# Designing a minibinder against a DUF3791 protein

A single tyrosine stood out as the only aromatic residue in a largely helical site on the target, a DUF3791 domain-containing protein from Bacteroidales. The starting binder, 93 residues long, met this site mainly through its third and fourth helices. All structures and binding outcomes here were computed rather than measured.

Target sequence: MSRDKYNMLQYTVALVSEFSAHFGISQQQALNYLVRFKGLAHLEEFYNILHTHSFNDSIDALAKVCRNNGGRL

Starting binder: MVDFDEVWDEVSEIMKSDDFPAIEKELYPDLHEKTKNVSPEDLRRAFEENRDVIREFVRVLFDLIREDASDLDEALELIVRAVFAYLALLLRR

Backbone model:
């Protein structure tokens, strides 16, 4: 099993959960929002940078990307 | 070539399996320890109640590993571990 892929998937799960807590929404709502407004696509592209930042910094980056793609959070 | 529908079908079968309690404990001893007041049936129920959302999450996870994953068993292990983590976090909230 690739350790890099394991770490990336586990980070993605953790980030979705932290995003939901940050905005006070359900984990399901956070996932749907991040998919719809390209937050998870951004995470895939910039994982190598994002995972070295705090969750709060990464959440702010994802929220900014989502707002640029029509999201309201 | 690993196909999303194959992965999703296998994730679904794992969650329905009579072996699910043993599989969950083997794959996720740390999360199992942290969720020991949560039964395997609670995890299965959470999966079924959120099936559509989890299916879309599995699609995202599959896309994240697709280019490097040429082995169904590797893809399944990575994704099942992520689904269990998602469910464990969901049940703690």
């Amino acid at each position: 099993m690739s350790r890099d892929k394991y770490n990336m998937l586990q980070y993605t799960v953790a980030l979705v959960s932290e995003f939901s807590a940050h905005f006070g929404i359900s984990q399901q709502q956070a996932l749907n929002y991040l998919v719809r407004f390209k937050g998870l696509a951004h995470l895939e592209e910039f994982y190598n940078i994002l995972h070295t930042h705090s969750f709060n910094d990464s959440i702010d980056a994802l929220a900014k990307v989502c707002r640029n793609n029509g999201g309201r959070l | 070539m690993v196909d999303f529908d194959e992965v999703w079908d296998e994730v679904s079968e794992i969650m329905k399996s009579d072996d699910f309690p043993a599989i969950e404990k083997e794959l996720y001893p740390d999360l199992h320890e942290k969720t020991k007041n949560v039964s395997p049936e609670d995890l299965r129920r959470a999966f079924e109640e959120n099936r559509d959302v989890i299916r879309e999450f599995v699609r995202v996870l599959f896309d994240l590993i697709r280019e490097d994953a040429s082995d169904l068993d590797e893809a399944l292990e990575l994704i099942v571990r992520a689904v269990f983590a998602y469910l464990a976090l969901l049940l703690r909230r």

Every mutation was made in the binder, on the best design so far, and judged against that design.

## Step 1: L64→M

L64, in helix 3, rested against target L9, T12 and E44. The model said L64→M strengthened the interface, and it was kept. Methionine retained L9 and E44, traded T12 for M8 and made a backbone hydrogen bond to K5. Its flexible, nonpolar chain probably fitted this patch better.

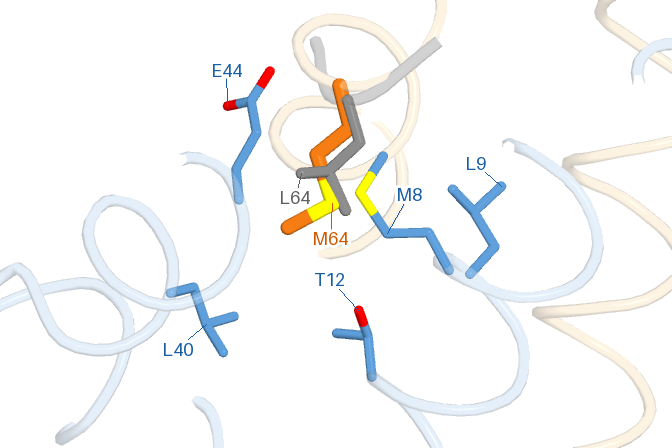
L64→M beside target M8, L9, T12 and E44, with the old side chain gray, the new one orange and target residues blue. Dashes in these pictures mark polar contacts in a single prediction; the discussion ignores those that don't recur across predictions.

## Step 2: Y86→F + L89→N

In helix 4, Y86 touched target Q27 and L31, and L89 touched V13 and S17. The variant's predicted affinity about matched the best design so far, which stayed. F86 kept only L31, while N89 made a backbone hydrogen bond to Q27, perhaps replacing the one Y86 had made.

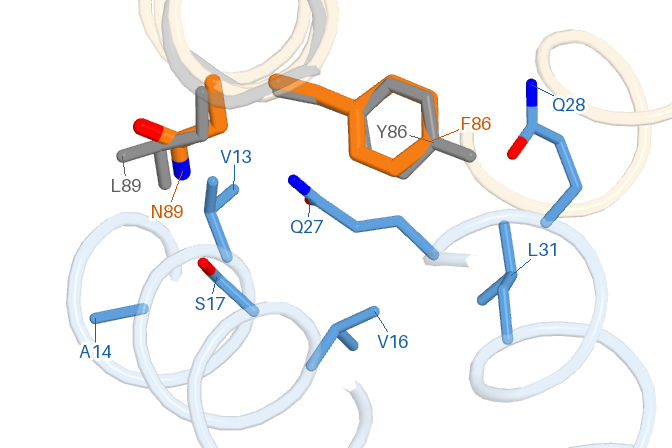
Y86→F + L89→N near target V13, S17, Q27 and L31.

## Step 3: V53→Y + M64→K

V53, in helix 3, lay against target L31, and M64 against M8, L9 and E44. The mutant was expected to bind far less avidly and was dropped. No reliable complex emerged. Either tyrosine's bulk or a charge beside target L9 could have been responsible.

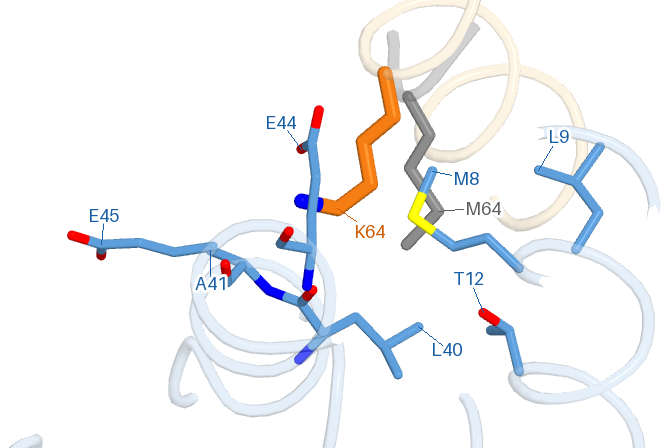
M64→K, laid onto the earlier design's pose, near target M8, L9 and E44.

## Step 4: V60→Y + D68→Y

In helix 3, V60 contacted target V35 and L40, and D68 formed a salt bridge with K5. The pair was predicted to be strongly affinity-reducing and was discarded. The model could not place the binder with confidence. Crowding at 60 and the loss of the charge pair were both plausible causes.

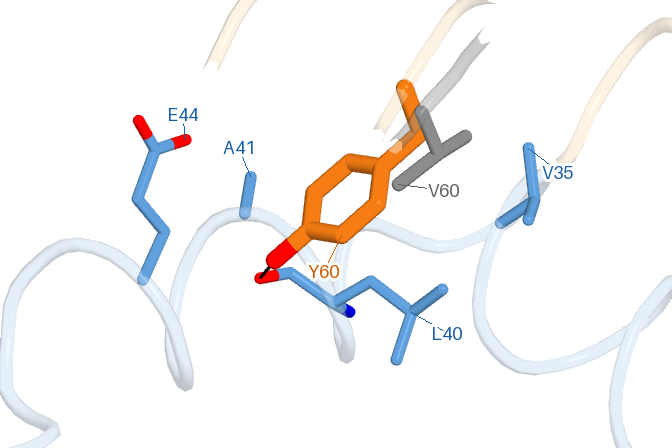
V60→Y near target V35, L40 and E44.

## Step 5: L78→I + A85→F

In helix 4, L78 nestled among target M1, K5 and Y6, the site's tyrosine, while A85 faced V13. The variant's modelled affinity was far lower, so it was set aside. Its placement was uncertain. Isoleucine branches nearer the backbone and phenylalanine dwarfs alanine, so either might have disturbed a close fit.

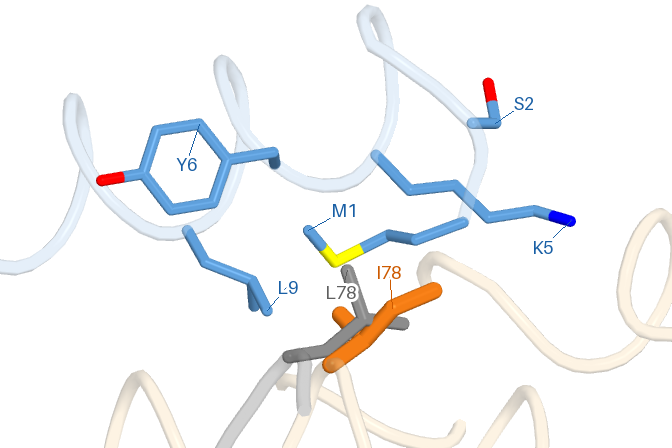
L78→I near target M1, K5 and Y6.

## Step 6: L61→Q + A85→M

L61, in helix 3, touched target L9, and A85 touched V13. Swapped in, these mutations severely impaired predicted binding and were not kept. No dependable structure resulted. A second enlargement at 85 suggested limited room, although polar glutamine against L9 could equally explain the loss.

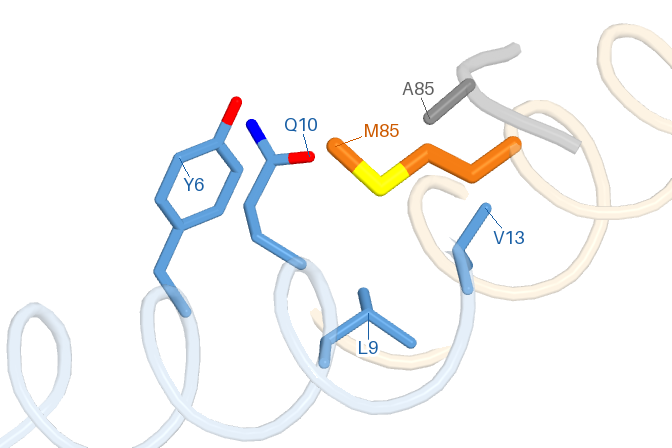
A85→M near target L9, Q10 and V13.

## Step 7: M64→N + Y86→L

M64 contacted target M8, L9 and E44, and Y86 contacted Q27 and L31. The model said the pair greatly weakened the interface, and it was dropped. N64 hydrogen-bonded to K5 but lost L9, and L86 kept only L31. The polar contact apparently could not make up for lost packing at one or both positions.

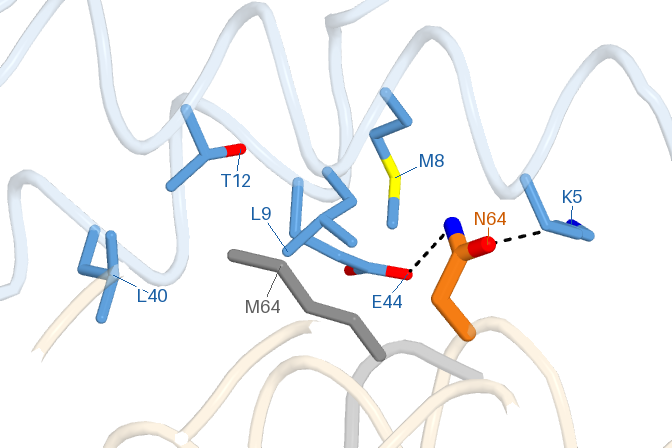
M64→N near target K5, M8, L9 and E44.

## Step 8: L78→F + Y86→F

L78 sat against target M1, K5 and Y6, and Y86 against Q27 and L31. Computed affinity fell sharply, and the variant was discarded. It yielded no trustworthy complex. Since F86 had been tolerated in step 2, the larger ring at 78 was the likelier cause.

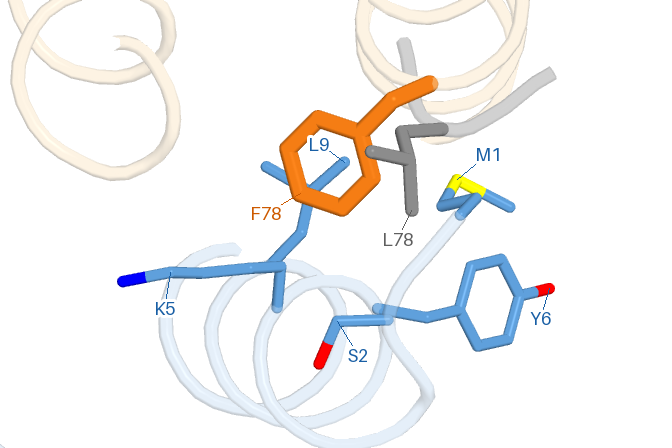
L78→F near target M1, K5 and Y6.

## Step 9: V53→D

V53 rested on target L31. The binder with V53→D was expected to bind far less avidly and was not kept. Aspartate touched Q28 instead, binder N50 lost its hydrogen bond to Q28, and binder V60 left L40. In this background, the charge seemed to unsettle helix 3.

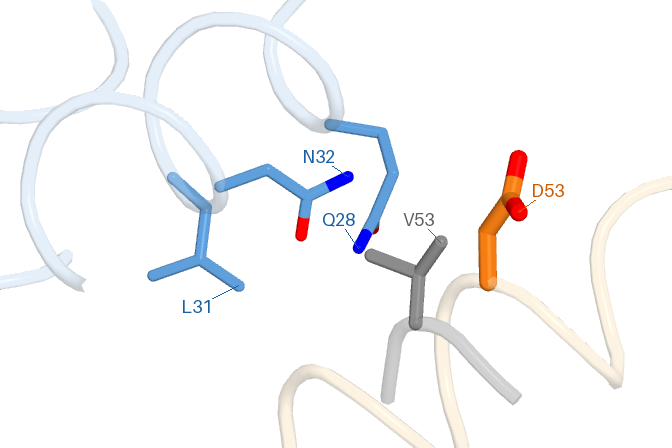
V53→D near target Q28, L31 and N32.

## Step 10: F57→L + R93→Q

F57, in helix 3, spanned target T12, V13 and L31, while the terminal R93 had no lasting contact. The pair was predicted to be affinity-enhancing and was carried forward. L57 touched only L31, and Q93 hydrogen-bonded to Q27. Binder M64 reached T12 and Y86 reached V13, so the smaller leucine may have let the helices settle, though neither mutation was tested alone.

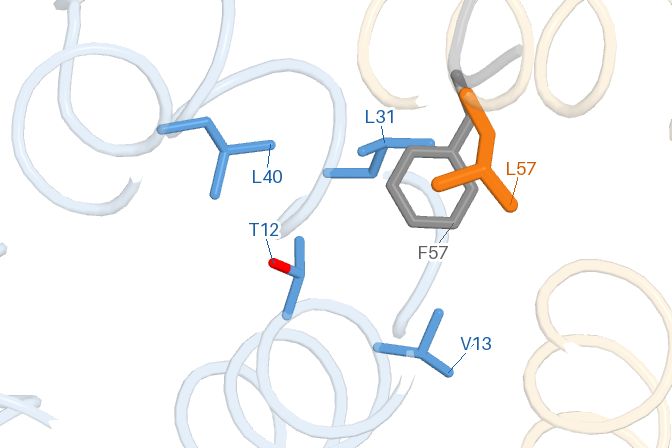
F57→L near target T12, V13 and L31.

## Step 11: V53→D + R81→F

V53 now touched target Q28. R81, in helix 4, lay against M1 and Y6, with a backbone hydrogen bond to Q10. The variant's predicted affinity was lower, and it was set aside. F81 kept M1 and Y6, while D53 only grazed Q28, L31 and N32. Given step 9, aspartate was the more likely liability.

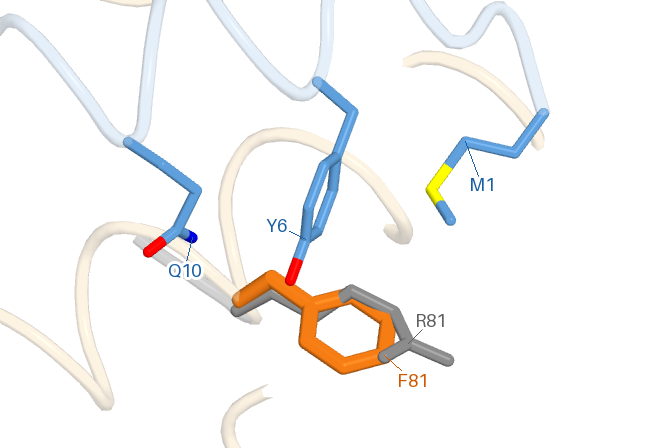
R81→F, made with V53→D, near target M1, Y6 and Q10.

## Step 12: E56→L + R81→F

E56, in helix 3, touched target V35, and R81 engaged M1, Y6 and Q10. Swapped in, the pair boosted modelled binding and was kept. L56 covered L31, N32 and V35, and F81 preserved arginine's contacts. A binder loop also gained contacts, L27 with target R3 and Y28 with M1 and R3. Leucine plausibly suited a nonpolar patch better than glutamate, and the ring may have suited Y6, but their contributions were not separated.

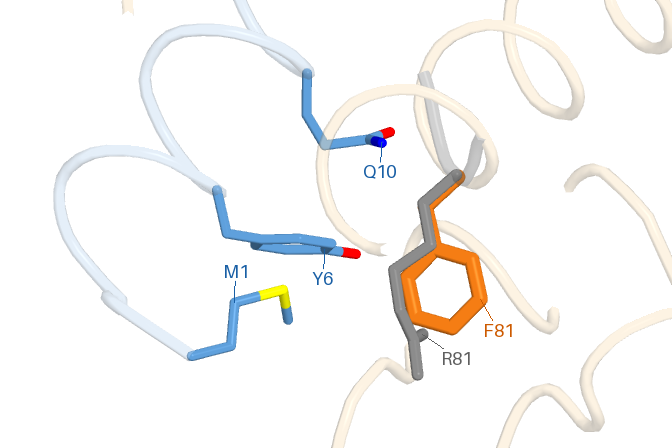
R81→F, made with E56→L, near target M1, Y6 and Q10.

## Step 13: A82→G

A82, in helix 4, only brushed target L9, Q10 and V13. The model said A82→G weakened the interface, and alanine stayed. Glycine no longer reached L9, and binder L61 lost T12. Removing the methyl group may have left a gap or loosened the helix.

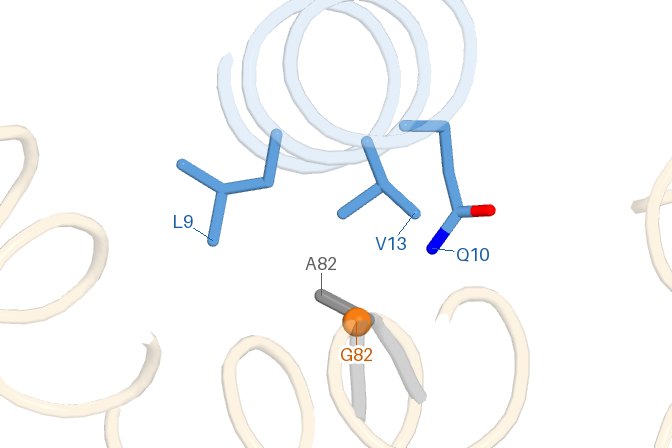
A82→G near target L9, Q10 and V13.

## Step 14: L57→N + A82→S

L57 leaned on target L31, and A82 lay just within reach of L9, Q10 and V13. Predicted affinity dropped steeply, and the variant was discarded. No convincing arrangement was found. Both mutations put polar groups by nonpolar surfaces, where they probably lacked hydrogen-bond partners.

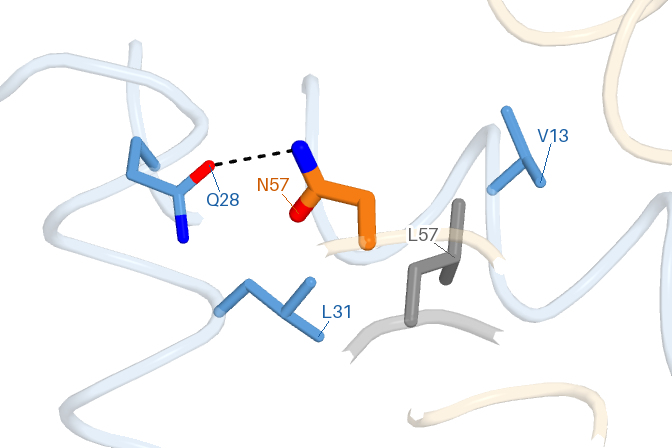
L57→N near target V13, Q28 and L31.

## Step 15: F81→Y

F81 engaged target M1, Y6 and Q10. The binder with F81→Y was expected to bind far less avidly, so phenylalanine stayed. Tyrosine kept only Y6, and the binder's L27–Y28 loop lost its hold on target R3 and Y6. The added hydroxyl may have displaced the loop, although arginine had been accommodated at 81 earlier.

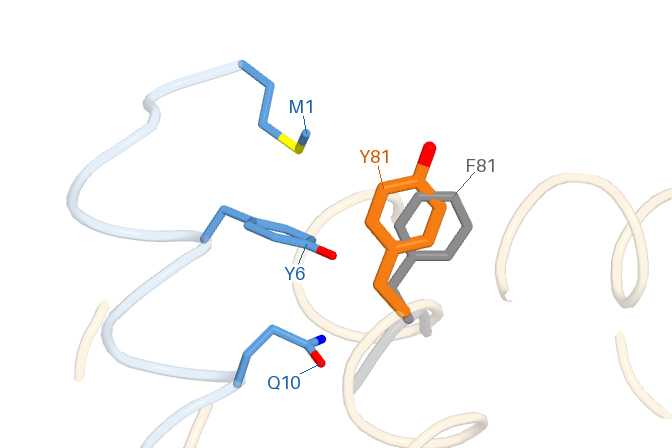
F81→Y near target M1, Y6 and Q10.

## Step 16: V53→D + Y86→F

V53 touched target Q28 and L31, and Y86 touched V13 and Q27. The pair was predicted to be roughly affinity-neutral and was not adopted. D53 hydrogen-bonded to N32, F86 added L31, and binder Q93 bonded to Q27. These gains may have offset the cost seen in steps 9 and 11, so aspartate's effect appeared to depend on its surroundings.

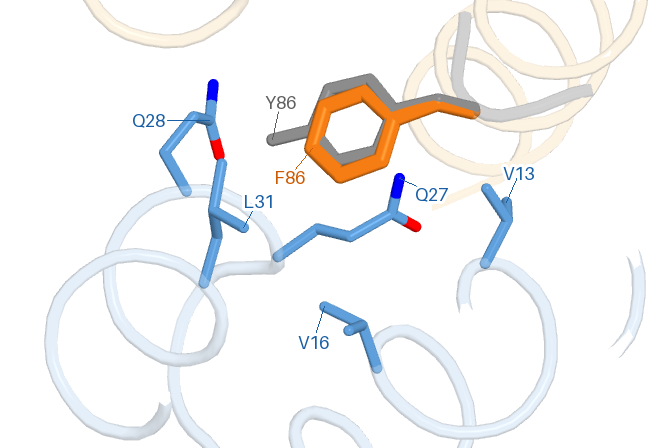
Y86→F near target V13, Q27 and L31.

## Step 17: L89→N + L90→I

At the end of helix 4, L89 touched target S17, and L90 touched Q27 and Q28. Modelled affinity was about the same, and the best design so far stayed. N89 moved to Q27, while I90 kept both glutamines but lost a backbone hydrogen bond. This polar edge seemed forgiving.

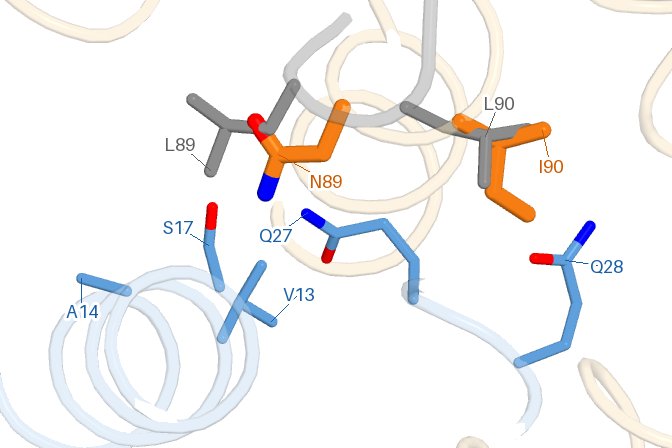
L89→N + L90→I near target S17, Q27 and Q28.

## Step 18: Y28→N + L57→T

The binder's loop residue Y28 lay across target M1, R3 and Y6, and L57 rested on L31. Swapped in, the pair greatly impaired predicted binding and was dropped. N28 merely grazed Q10, T57 hardly reached L31, and binder L27 lost its bond to R3. Both smaller, polar side chains probably gave up useful packing.

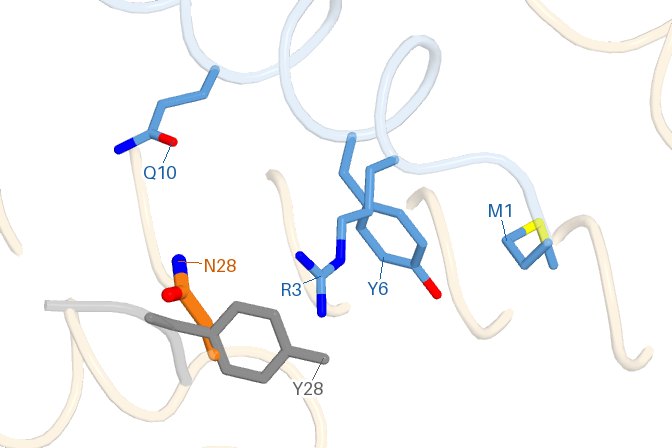
Y28→N near target M1, R3, Y6 and Q10.

## The final design

The best design overall came from step 12 and carried E56→L + F57→L + L64→M + R81→F + R93→Q. It was predicted to bind far better than the start, with a confidently modelled interface.

Final binder: MVDFDEVWDEVSEIMKSDDFPAIEKELYPDLHEKTKNVSPEDLRRAFEENRDVIRLLVRVLFDMIREDASDLDEALELIVFAVFAYLALLLRQ

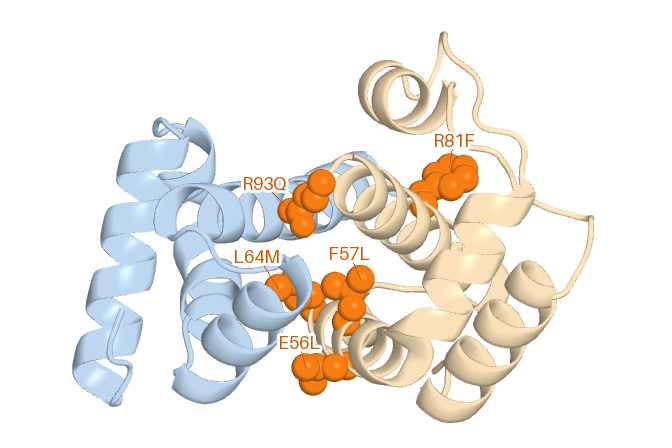
The final complex, with the target pale blue, the binder pale orange and side chains that differ from the start as orange spheres.

## What the target wants from a binder

The predictions favored nonpolar side chains along binder helix 3: methionine at 64 and leucine at 61 against target L9 and T12, leucines at 56 and 57 around L31, and valines at 53 and 60. D68 supplied a salt bridge to target K5. Around target M1 and Y6, the favored design used Y28, L78 and F81. Binder positions 86, 89 and 90, near target Q27, accepted some variation, with an aromatic ring retained at 86.

The predictions argued most directly against tyrosine at 81, glycine at 82 and, in most settings, aspartate at 53. Paired mutations also cautioned, less certainly, against polar residues at 57, 61, 64 and 82, extra bulk at 53, 60, 78 and 85, and giving up Y28 or D68.